Editing a nanobody against a Mycolicibacter engbaekii nitroreductase

The target was a nitroreductase from Mycolicibacter engbaekii, possibly a single domain of it.

Target sequence: MTRAVNGVLTRRIRRGGRLLGNTYGLVLTTVGRRTGTLRSTPVSYFPDGDGRWLIVASAAGAPKNPAWFFNLAAHPDKVQIELPDRTVAVRAEQLHGHQRDVAWQQISSTSKLFQRYAQKTDRELPVILLTEQRAAQES

Starting nanobody: QVQLVESGGGLVRTGGSLRLSCAASGSISNINSFKWYRQAPGLQREWIATILSNGYVMYASSVEGRFTGSRENEETVYLYLNNLEPEDTAVYYCEVREFLSTPSYWGQGTQVTVSS

Folding the sequences together gives this model.
Amino acid sequence: MTRAVNGVLTRRIRRGGRLLGNTYGLVLTTVGRRTGTLRSTPVSYFPDGDGRWLIVASAAGAPKNPAWFFNLAAHPDKVQIELPDRTVAVRAEQLHGHQRDVAWQQISSTSKLFQRYAQKTDRELPVILLTEQRAAQES
Amino acid sequence: QVQLVESGGGLVRTGGSLRLSCAASGSISNINSFKWYRQAPGLQREWIATILSNGYVMYASSVEGRFTGSRENEETVYLYLNNLEPEDTAVYYCEVREFLSTPSYWGQGTQVTVSS
């Protein structure tokens, strides 16, 4: 995804708009695994209850995972998401086995776009659970 | 518009501590986050901490455990620099962005110099 398209989609998310396939969007900020530089990209998400969001490392069905997938693997506790109404820190966890299958069934049942992405590639699309991190002294 | 003023920099010995502050002024509302960066001579600007509106703080690995960020109020944050080393010598910058806005605001920076 080009820098110009990312800029347009980021502004759309910040204004409460939907992304391709009428999906909800967030702006995902990760720490570059080698550089330590903050990297931000618009990503479709699927709700998974309070303080929980699902994202898919689809890269639109390309054969390789997107760069942010590897950044999350390297720095799973240094992740920020921006929603239209708030910005939150999250911890990233890749789902496996039964947990992944349940999440994927939910995603694919609500999004033909993501069904098509999965059909375009032989790799199993990683499903990532984002869980809100709260300040330690708030409770 | 919005102006940011960083302050609290200075000269300190290795092992010393400083408190930096970043204060936003002007017509600003709904600040999304405060971010701290630093830039040493000849190097690219390095992200070091993000302070969110709810007070949660994320740190770059290079400063984790030594630096502590805190939010004083909606317009002011601090960055406590502890156990400073010569490698921490840099100009420290604050960046602010409002919710639902693309442009960021930057201060002019505050110099931190750590001597042996």
């Amino acid at each position: 995804m080009t820098r110009a398209v990312n800029g347009v989609l980021t502004r759309r998310i910040r204004r409460g708009g939907r992304l391709l396939g009428n999906t909800y969007g967030l702006v995902l900020t990760t720490v570059g695994r080698r550089t330590g530089t903050l990297r931000s990209t618009p990503v479709s998400y699927f709700p998974d209850g309070d303080g929980r969001w699902l994202i898919v490392a689809s890269a639109a069905g390309a054969p390789k995972n997107p760069a942010w997938f590897f950044n999350l693997a390297a720095h799973p506790d240094k992740v920020q998401i921006e929603l239209p109404d708030r910005t939150v820190a999250v911890r990233a966890e890749q789902l496996h086995g039964h947990q992944r299958d349940v999440a994927w069934q939910q995603i694919s049942s609500t999004s033909k776009l993501f069904q098509r992405y999965a059909q375009k590639t032989d790799r199993e699309l990683p499903v990532i659970l984002l869980t809100e991190q709260r300040a330690a002294q708030e409770s | 518009q919005v102006q940011l003023v960083e302050s609290g920099g200075g000269l300190v010995r290795t092992g010393g501590s400083l408190r930096l502050s970043c204060a936003a002024s002007g017509s600003i509302s709904n600040i999304n986050s405060f971010k701290w960066y630093r830039q040493a001579p000849g190097l690219q600007r390095e992200w070091i901490a993000t302070i969110l509106s709810n007070g949660y703080v994320m740190y770059a690995s290079s400063v984790e455990g030594r630096f502590t960020g805190s939010r004083e109020n909606e317009e002011t944050v601090y960055l406590y620099l502890n156990n400073l080393e010569p490698e921490d010598t840099a100009v420290y910058y604050c960046e602010v962005r409002e919710f639902l806005s693309t442009p960021s605001y930057w201060g002019q920076g505050t110099q931190v110099t750590v001597s042996s």

The site centred on the target's strands and loops from Lys78 to Ala89, flanked by helical Arg14, strand residues Val31 and Leu38, and loop residues Gln133 and Arg134. Numbering ran sequentially along each chain, without an antibody scheme. All structures and binding outcomes were computational estimates, and none was measured. Each round began from the best design so far, called the parent.

Round 1. L52F, in CDR2, was predicted to boost binding. Leucine had rested on target Val88 and Ala89; phenylalanine kept both and also reached Gln80 and Thr87, suggesting that the broader ring covered these strands better. Binder Asn54 gained a hydrogen bond to the backbone of target Gln133. The edit was kept.

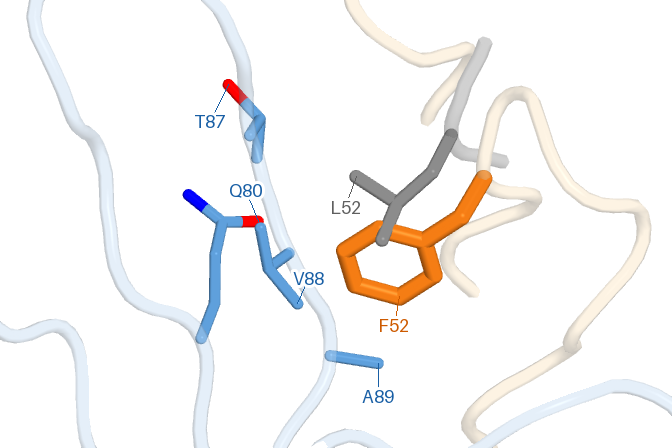
L52F is shown with target Gln80, Thr87, Val88 and Ala89, the old side chain gray, the new one orange and the target residues blue. In every panel, a dashed line is a polar contact in that particular model; the text counts only contacts that most of the models share.

Round 2. S33K/T50A/F52Y/M58R came out far behind in the prediction. In the parent, Phe52 had covered the target's strands and Met58 had lain against target Lys78, Val79 and Ala89, while binder Ser33 and Thr50 made little contact. Arginine near target Lys78 may have been repelled, but the variant could not be placed reliably and no edit was isolated.

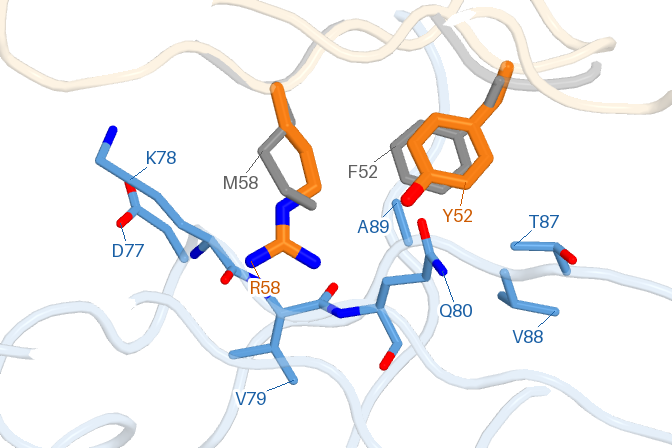
F52Y and M58R are overlaid on the parent's pose beside target Asp77 to Gln80 and Thr87 to Ala89.

Round 3. With N32F/Y56I/V57I/L100G, predicted binding was much weaker. The parent's Asn32 had touched target Thr87, its Tyr56 target Ala89, Gln133 and Arg134, and its Leu100 target Ile13, Arg14, Val27 and Glu82. Binder Val57 had no consistent partner. No dependable complex emerged, perhaps because several packing side chains changed at once.

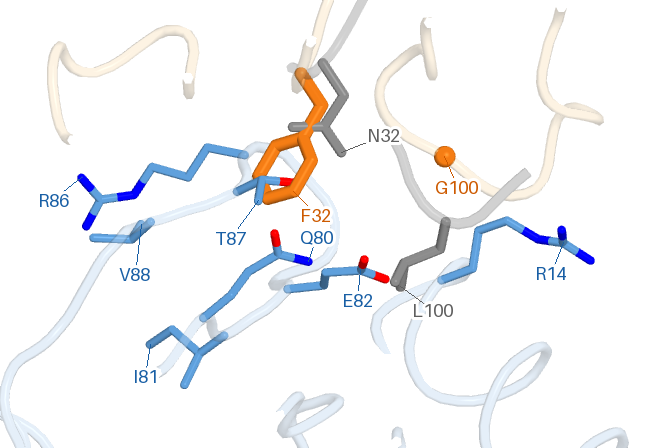
L100G and N32F are overlaid on the parent's pose near target Arg14, Glu82, Arg86 and Thr87.

Round 4. The calculation favored Y56F/L100Y, which became the parent. In CDR2, Phe56 gave up tyrosine's hydrogen bond to target Gln133 but kept the ring's packing and added target Ala135, so the hydroxyl appeared dispensable. In CDR3, Tyr100 lay on target Pro84, away from leucine's former partners. Neither edit could be credited separately.

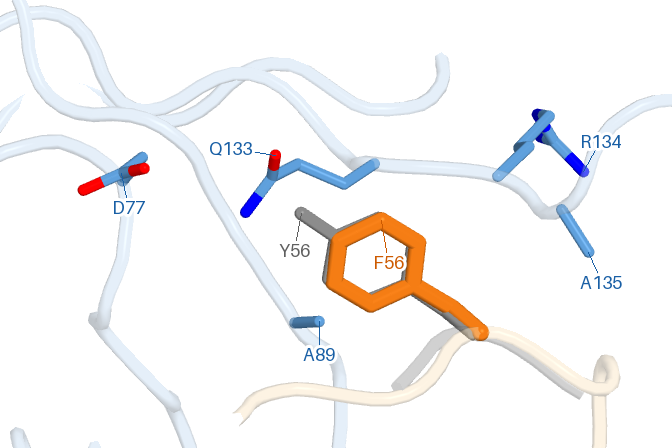
Y56F is shown with target Asp77, Ala89, Gln133, Arg134 and Ala135.

Round 5. N32Y, in CDR1, was predicted to diminish binding sharply. Asparagine had fitted against target Arg86 and Thr87, whereas tyrosine found no lasting contact, and binder Lys35 lost its hydrogen bond to target Gln80. The ring was probably too bulky for this spot.

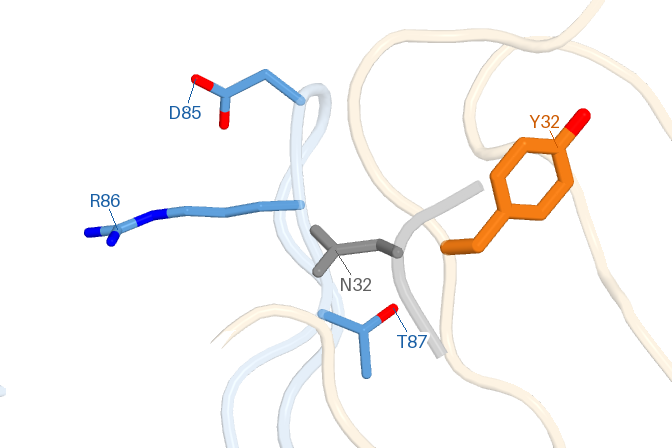
N32Y is shown beside target Asp85, Arg86 and Thr87.

Round 6. S33E/F52M/Y59R/F99Y was strongly disfavored by the calculation. The parent's Ser33 had grazed target Thr87 beside the Phe52 patch, its Tyr59 had made a backbone hydrogen bond to target Lys78, and its Phe99 had met target Asp85 and Arg86. Without a credible model of the new complex, the cause stayed unresolved.

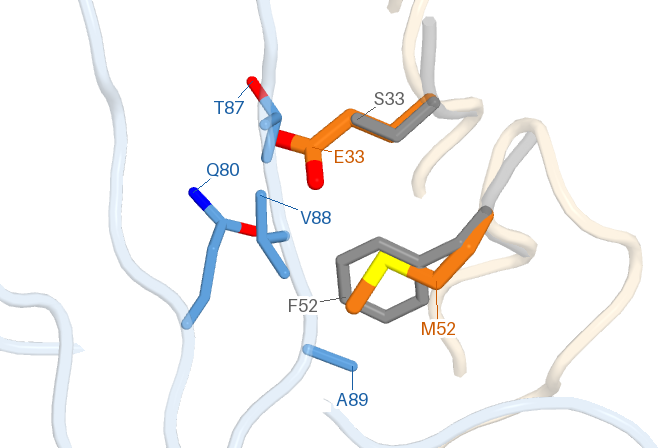
F52M and S33E are overlaid on the parent's pose with target Gln80 and Thr87 to Ala89.

Round 7. F52T/Y100D fell far behind in the prediction, with no trustworthy bound arrangement. The edits removed one ring from the strands around target Val88 and another from target Pro84. Small polar replacements plausibly covered too little of these surfaces.

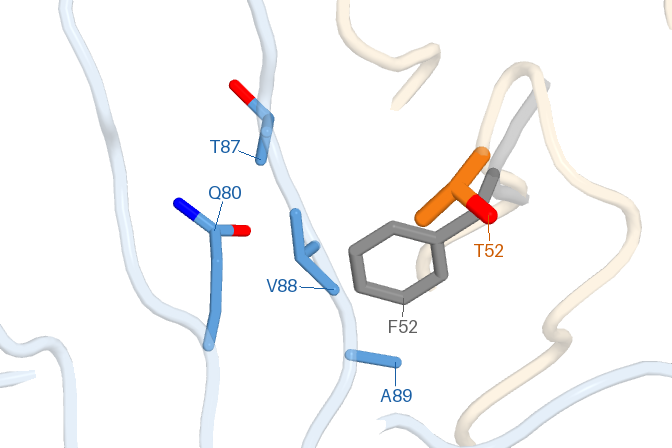
F52T is overlaid on the parent's pose with target Gln80 and Thr87 to Ala89.

Round 8. F56G made predicted binding much weaker. Phenylalanine had spanned target Ala89 and Gln133 to Ala135; with glycine, the nanobody had no well-defined placement. This single edit suggested that the ring's packing mattered, although glycine may also have loosened CDR2.

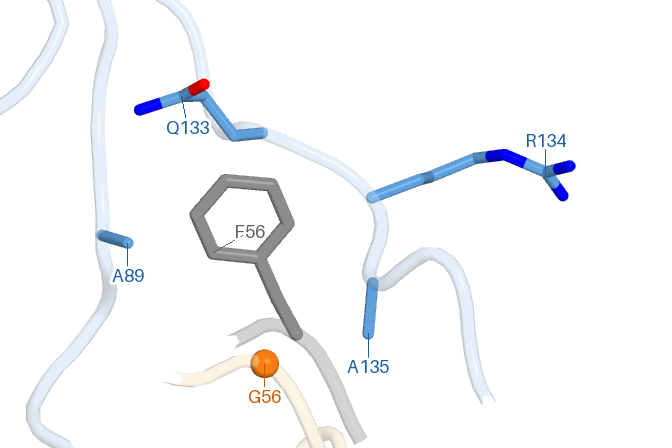
F56G is shown with target Ala89, Gln133, Arg134 and Ala135.

Round 9. N32S/F52L/Y59H/Y100F was heavily disfavored by the calculation. The replaced residues had engaged, respectively, target Arg86 and Thr87, the strands around Val88, Lys78, and Pro84. Every side chain became smaller, possibly eroding the fit, but the complex was too uncertain to show where.

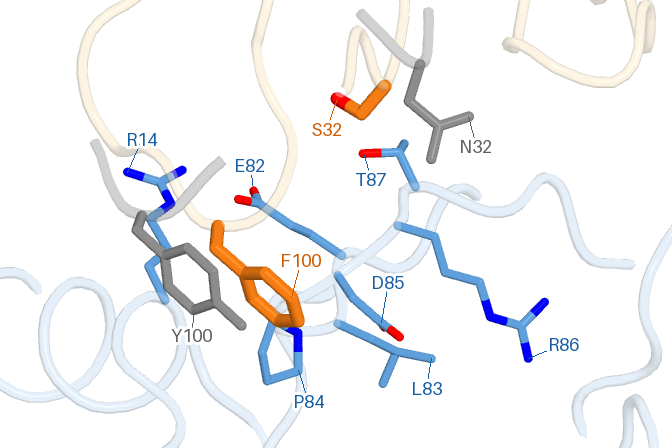
Y100F and N32S are overlaid on the parent's pose near target Arg14 and Glu82 to Thr87.

Round 10. Y100A came out ahead in the prediction and was carried forward. Tyrosine had leaned on target Pro84; alanine instead met target Val27 and made a backbone hydrogen bond to Glu82. Neighbouring binder Phe99 gained target Thr10, Ile13 and Val27. The benefit seemed to come from CDR3 resettling, with that ring against a largely nonpolar patch.

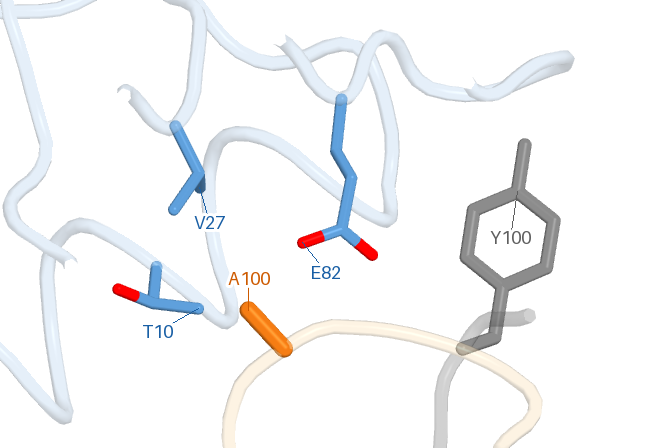
Y100A is shown with target Thr10, Val27 and Glu82, the earlier binder overlaid on the new pose.

Round 11. V57I/A100Y was predicted to diminish binding greatly, and gave no reliable complex. Binder Ala100 had engaged target Val27 and Glu82, while binder Val57 had no persistent contact. The variant differed only by V57I from the round 4 design, which had a defined pose. That cast suspicion on Ile57, for reasons the contacts did not explain.

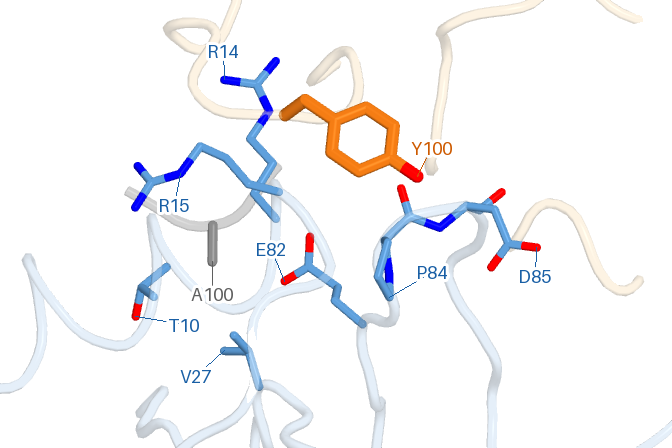
A100Y is overlaid on the parent's pose near target Arg14, Val27, Glu82 and Pro84.

Round 12. Predicted binding was far weaker after F52L. Leucine retained target Thr87 and Ala89 but lost Gln80 and Val88, and binder Met58 slipped off target Ala89. A new hydrogen bond from binder Ser61 to target Lys78 evidently did not compensate. As in round 1, the wider ring seemed the better fit.

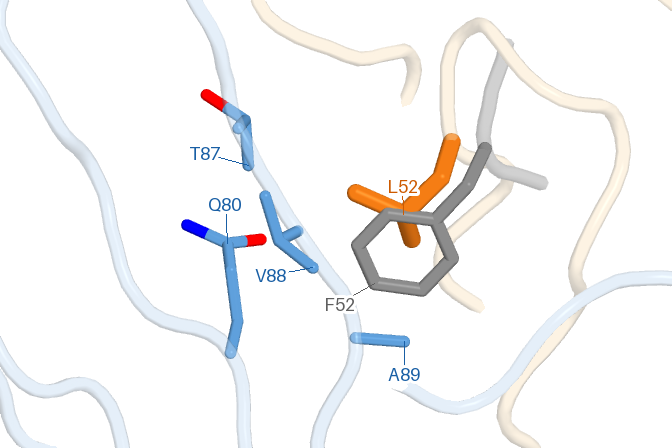
F52L is shown with target Gln80, Thr87, Val88 and Ala89.

Round 13. The calculation strongly disfavored R97F, in CDR3. Arginine had formed a salt bridge with target Glu82, which phenylalanine could not supply, and the variant found no convincing placement. Either the lost charge or a poorly accommodated ring could have been responsible.

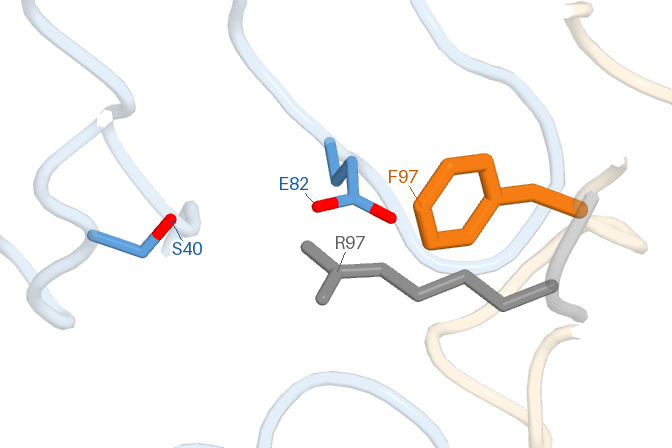
R97F is overlaid on the parent's pose beside target Ser40 and Glu82.

Round 14. F52Y/G55S/R97Y/A100I finished far behind in the prediction. The parent's Arg97 and Ala100 had both engaged target Glu82, its Phe52 had covered the strands, and its Gly55 had brushed target Ala135. Added bulk may have crowded these places, but no dependable structure was available to separate the edits.

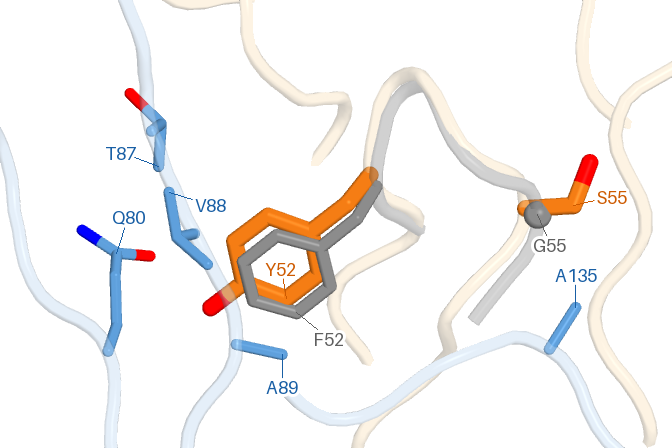
F52Y and G55S are overlaid on the parent's pose with target Gln80, Thr87 to Ala89 and Ala135.

Round 15. F99R was predicted to diminish binding severely. The ring had nestled among target Thr10, Ile13, Arg14, Val27, Glu82 and Leu83; arginine held none of them. Salt bridges from binder Arg97 to target Glu82 and binder Glu98 to target Arg14 also disappeared. A positive charge probably suited neither the nonpolar patch nor the target arginine beside it.

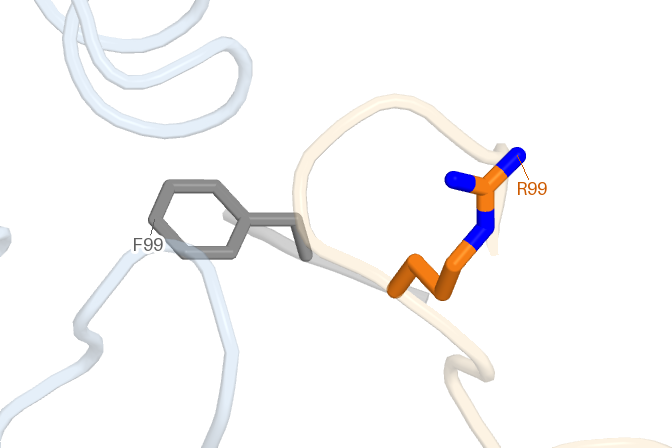
F99R is shown with the parent overlaid on the new pose and no target residue near enough to draw.

Round 16. For N32D/E98S, predicted binding was much weaker. Binder Asp32 added hydrogen bonds to target Thr87, but binder Ser98 lost glutamate's salt bridge to target Arg14, which now lay near the like charge of binder Arg97. Binder Phe99 left the target's helix for Asp85 and Arg86. The lost charge pair seemed the likelier cause, though neither edit was tested alone.

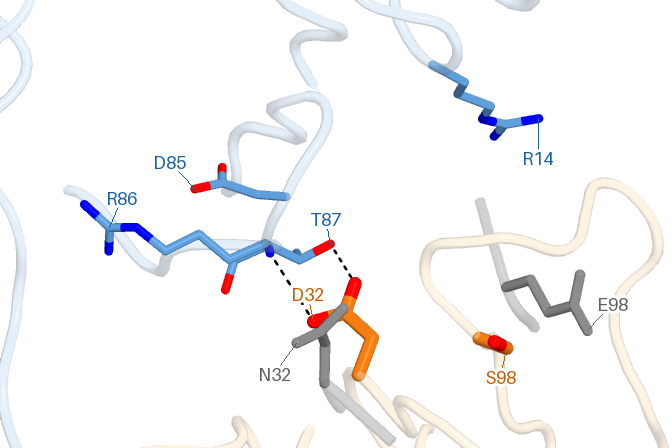
N32D and E98S are shown with target Arg14, Asp85, Arg86 and Thr87.

Round 17. N30R/T50I/A100Y/S101G was favored by the calculation and kept. Binder Arg30 reached target Asp85, where asparagine had lacked a partner. Binder Tyr100 preserved alanine's contacts and added target Ser40, and binder Thr102 met target Arg14. The binder's Ile50 only skimmed the target, much as threonine had, and its Gly101 lost serine's faint touch on target Thr10. Binder Lys35, Met58 and Arg97 lost their links to target Gln80, Ala89 and Glu82, respectively. The gain could not be assigned to one edit.

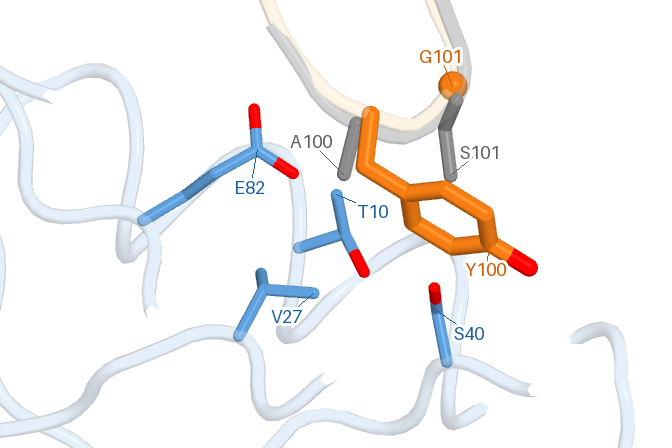
A100Y and S101G are shown with target Thr10, Val27, Ser40 and Glu82.

The round 17 design was the best overall, with predicted binding far stronger than at the start and a confidently modelled interface. It carried N30R/T50I/L52F/Y56F/L100Y/S101G.

Final nanobody: QVQLVESGGGLVRTGGSLRLSCAASGSISRINSFKWYRQAPGLQREWIAIIFSNGFVMYASSVEGRFTGSRENEETVYLYLNNLEPEDTAVYYCEVREFYGTPSYWGQGTQVTVSS

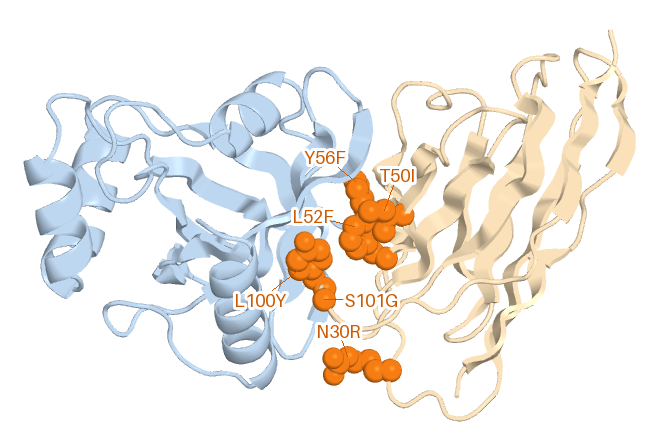
The final complex is shown with the target pale blue, the binder pale orange and side chains that differ from the start as orange spheres.

Against this target, the predictions favored three phenylalanines on the binder: Phe52 across target Gln80 and Thr87 to Ala89, Phe56 against the target's Gln133 loop, and Phe99 between the target's helix and Val27. Around them, the favored designs kept a compact Asn32 by target Thr87 and an acidic Glu98, ultimately paired with target Arg14. Binder Arg97 was preferred to phenylalanine, although its salt bridge was absent at the end. Binder position 100 accepted alanine or tyrosine depending on the surrounding sequence, and the two best designs shared its backbone hydrogen bond to target Glu82. The changes to avoid in the binder, by these predictions, were shrinking the rings at 52 or 56, putting a positive charge at 99, introducing rings at 32 or 97 and, less certainly, removing the acid at 98 or placing isoleucine at 57.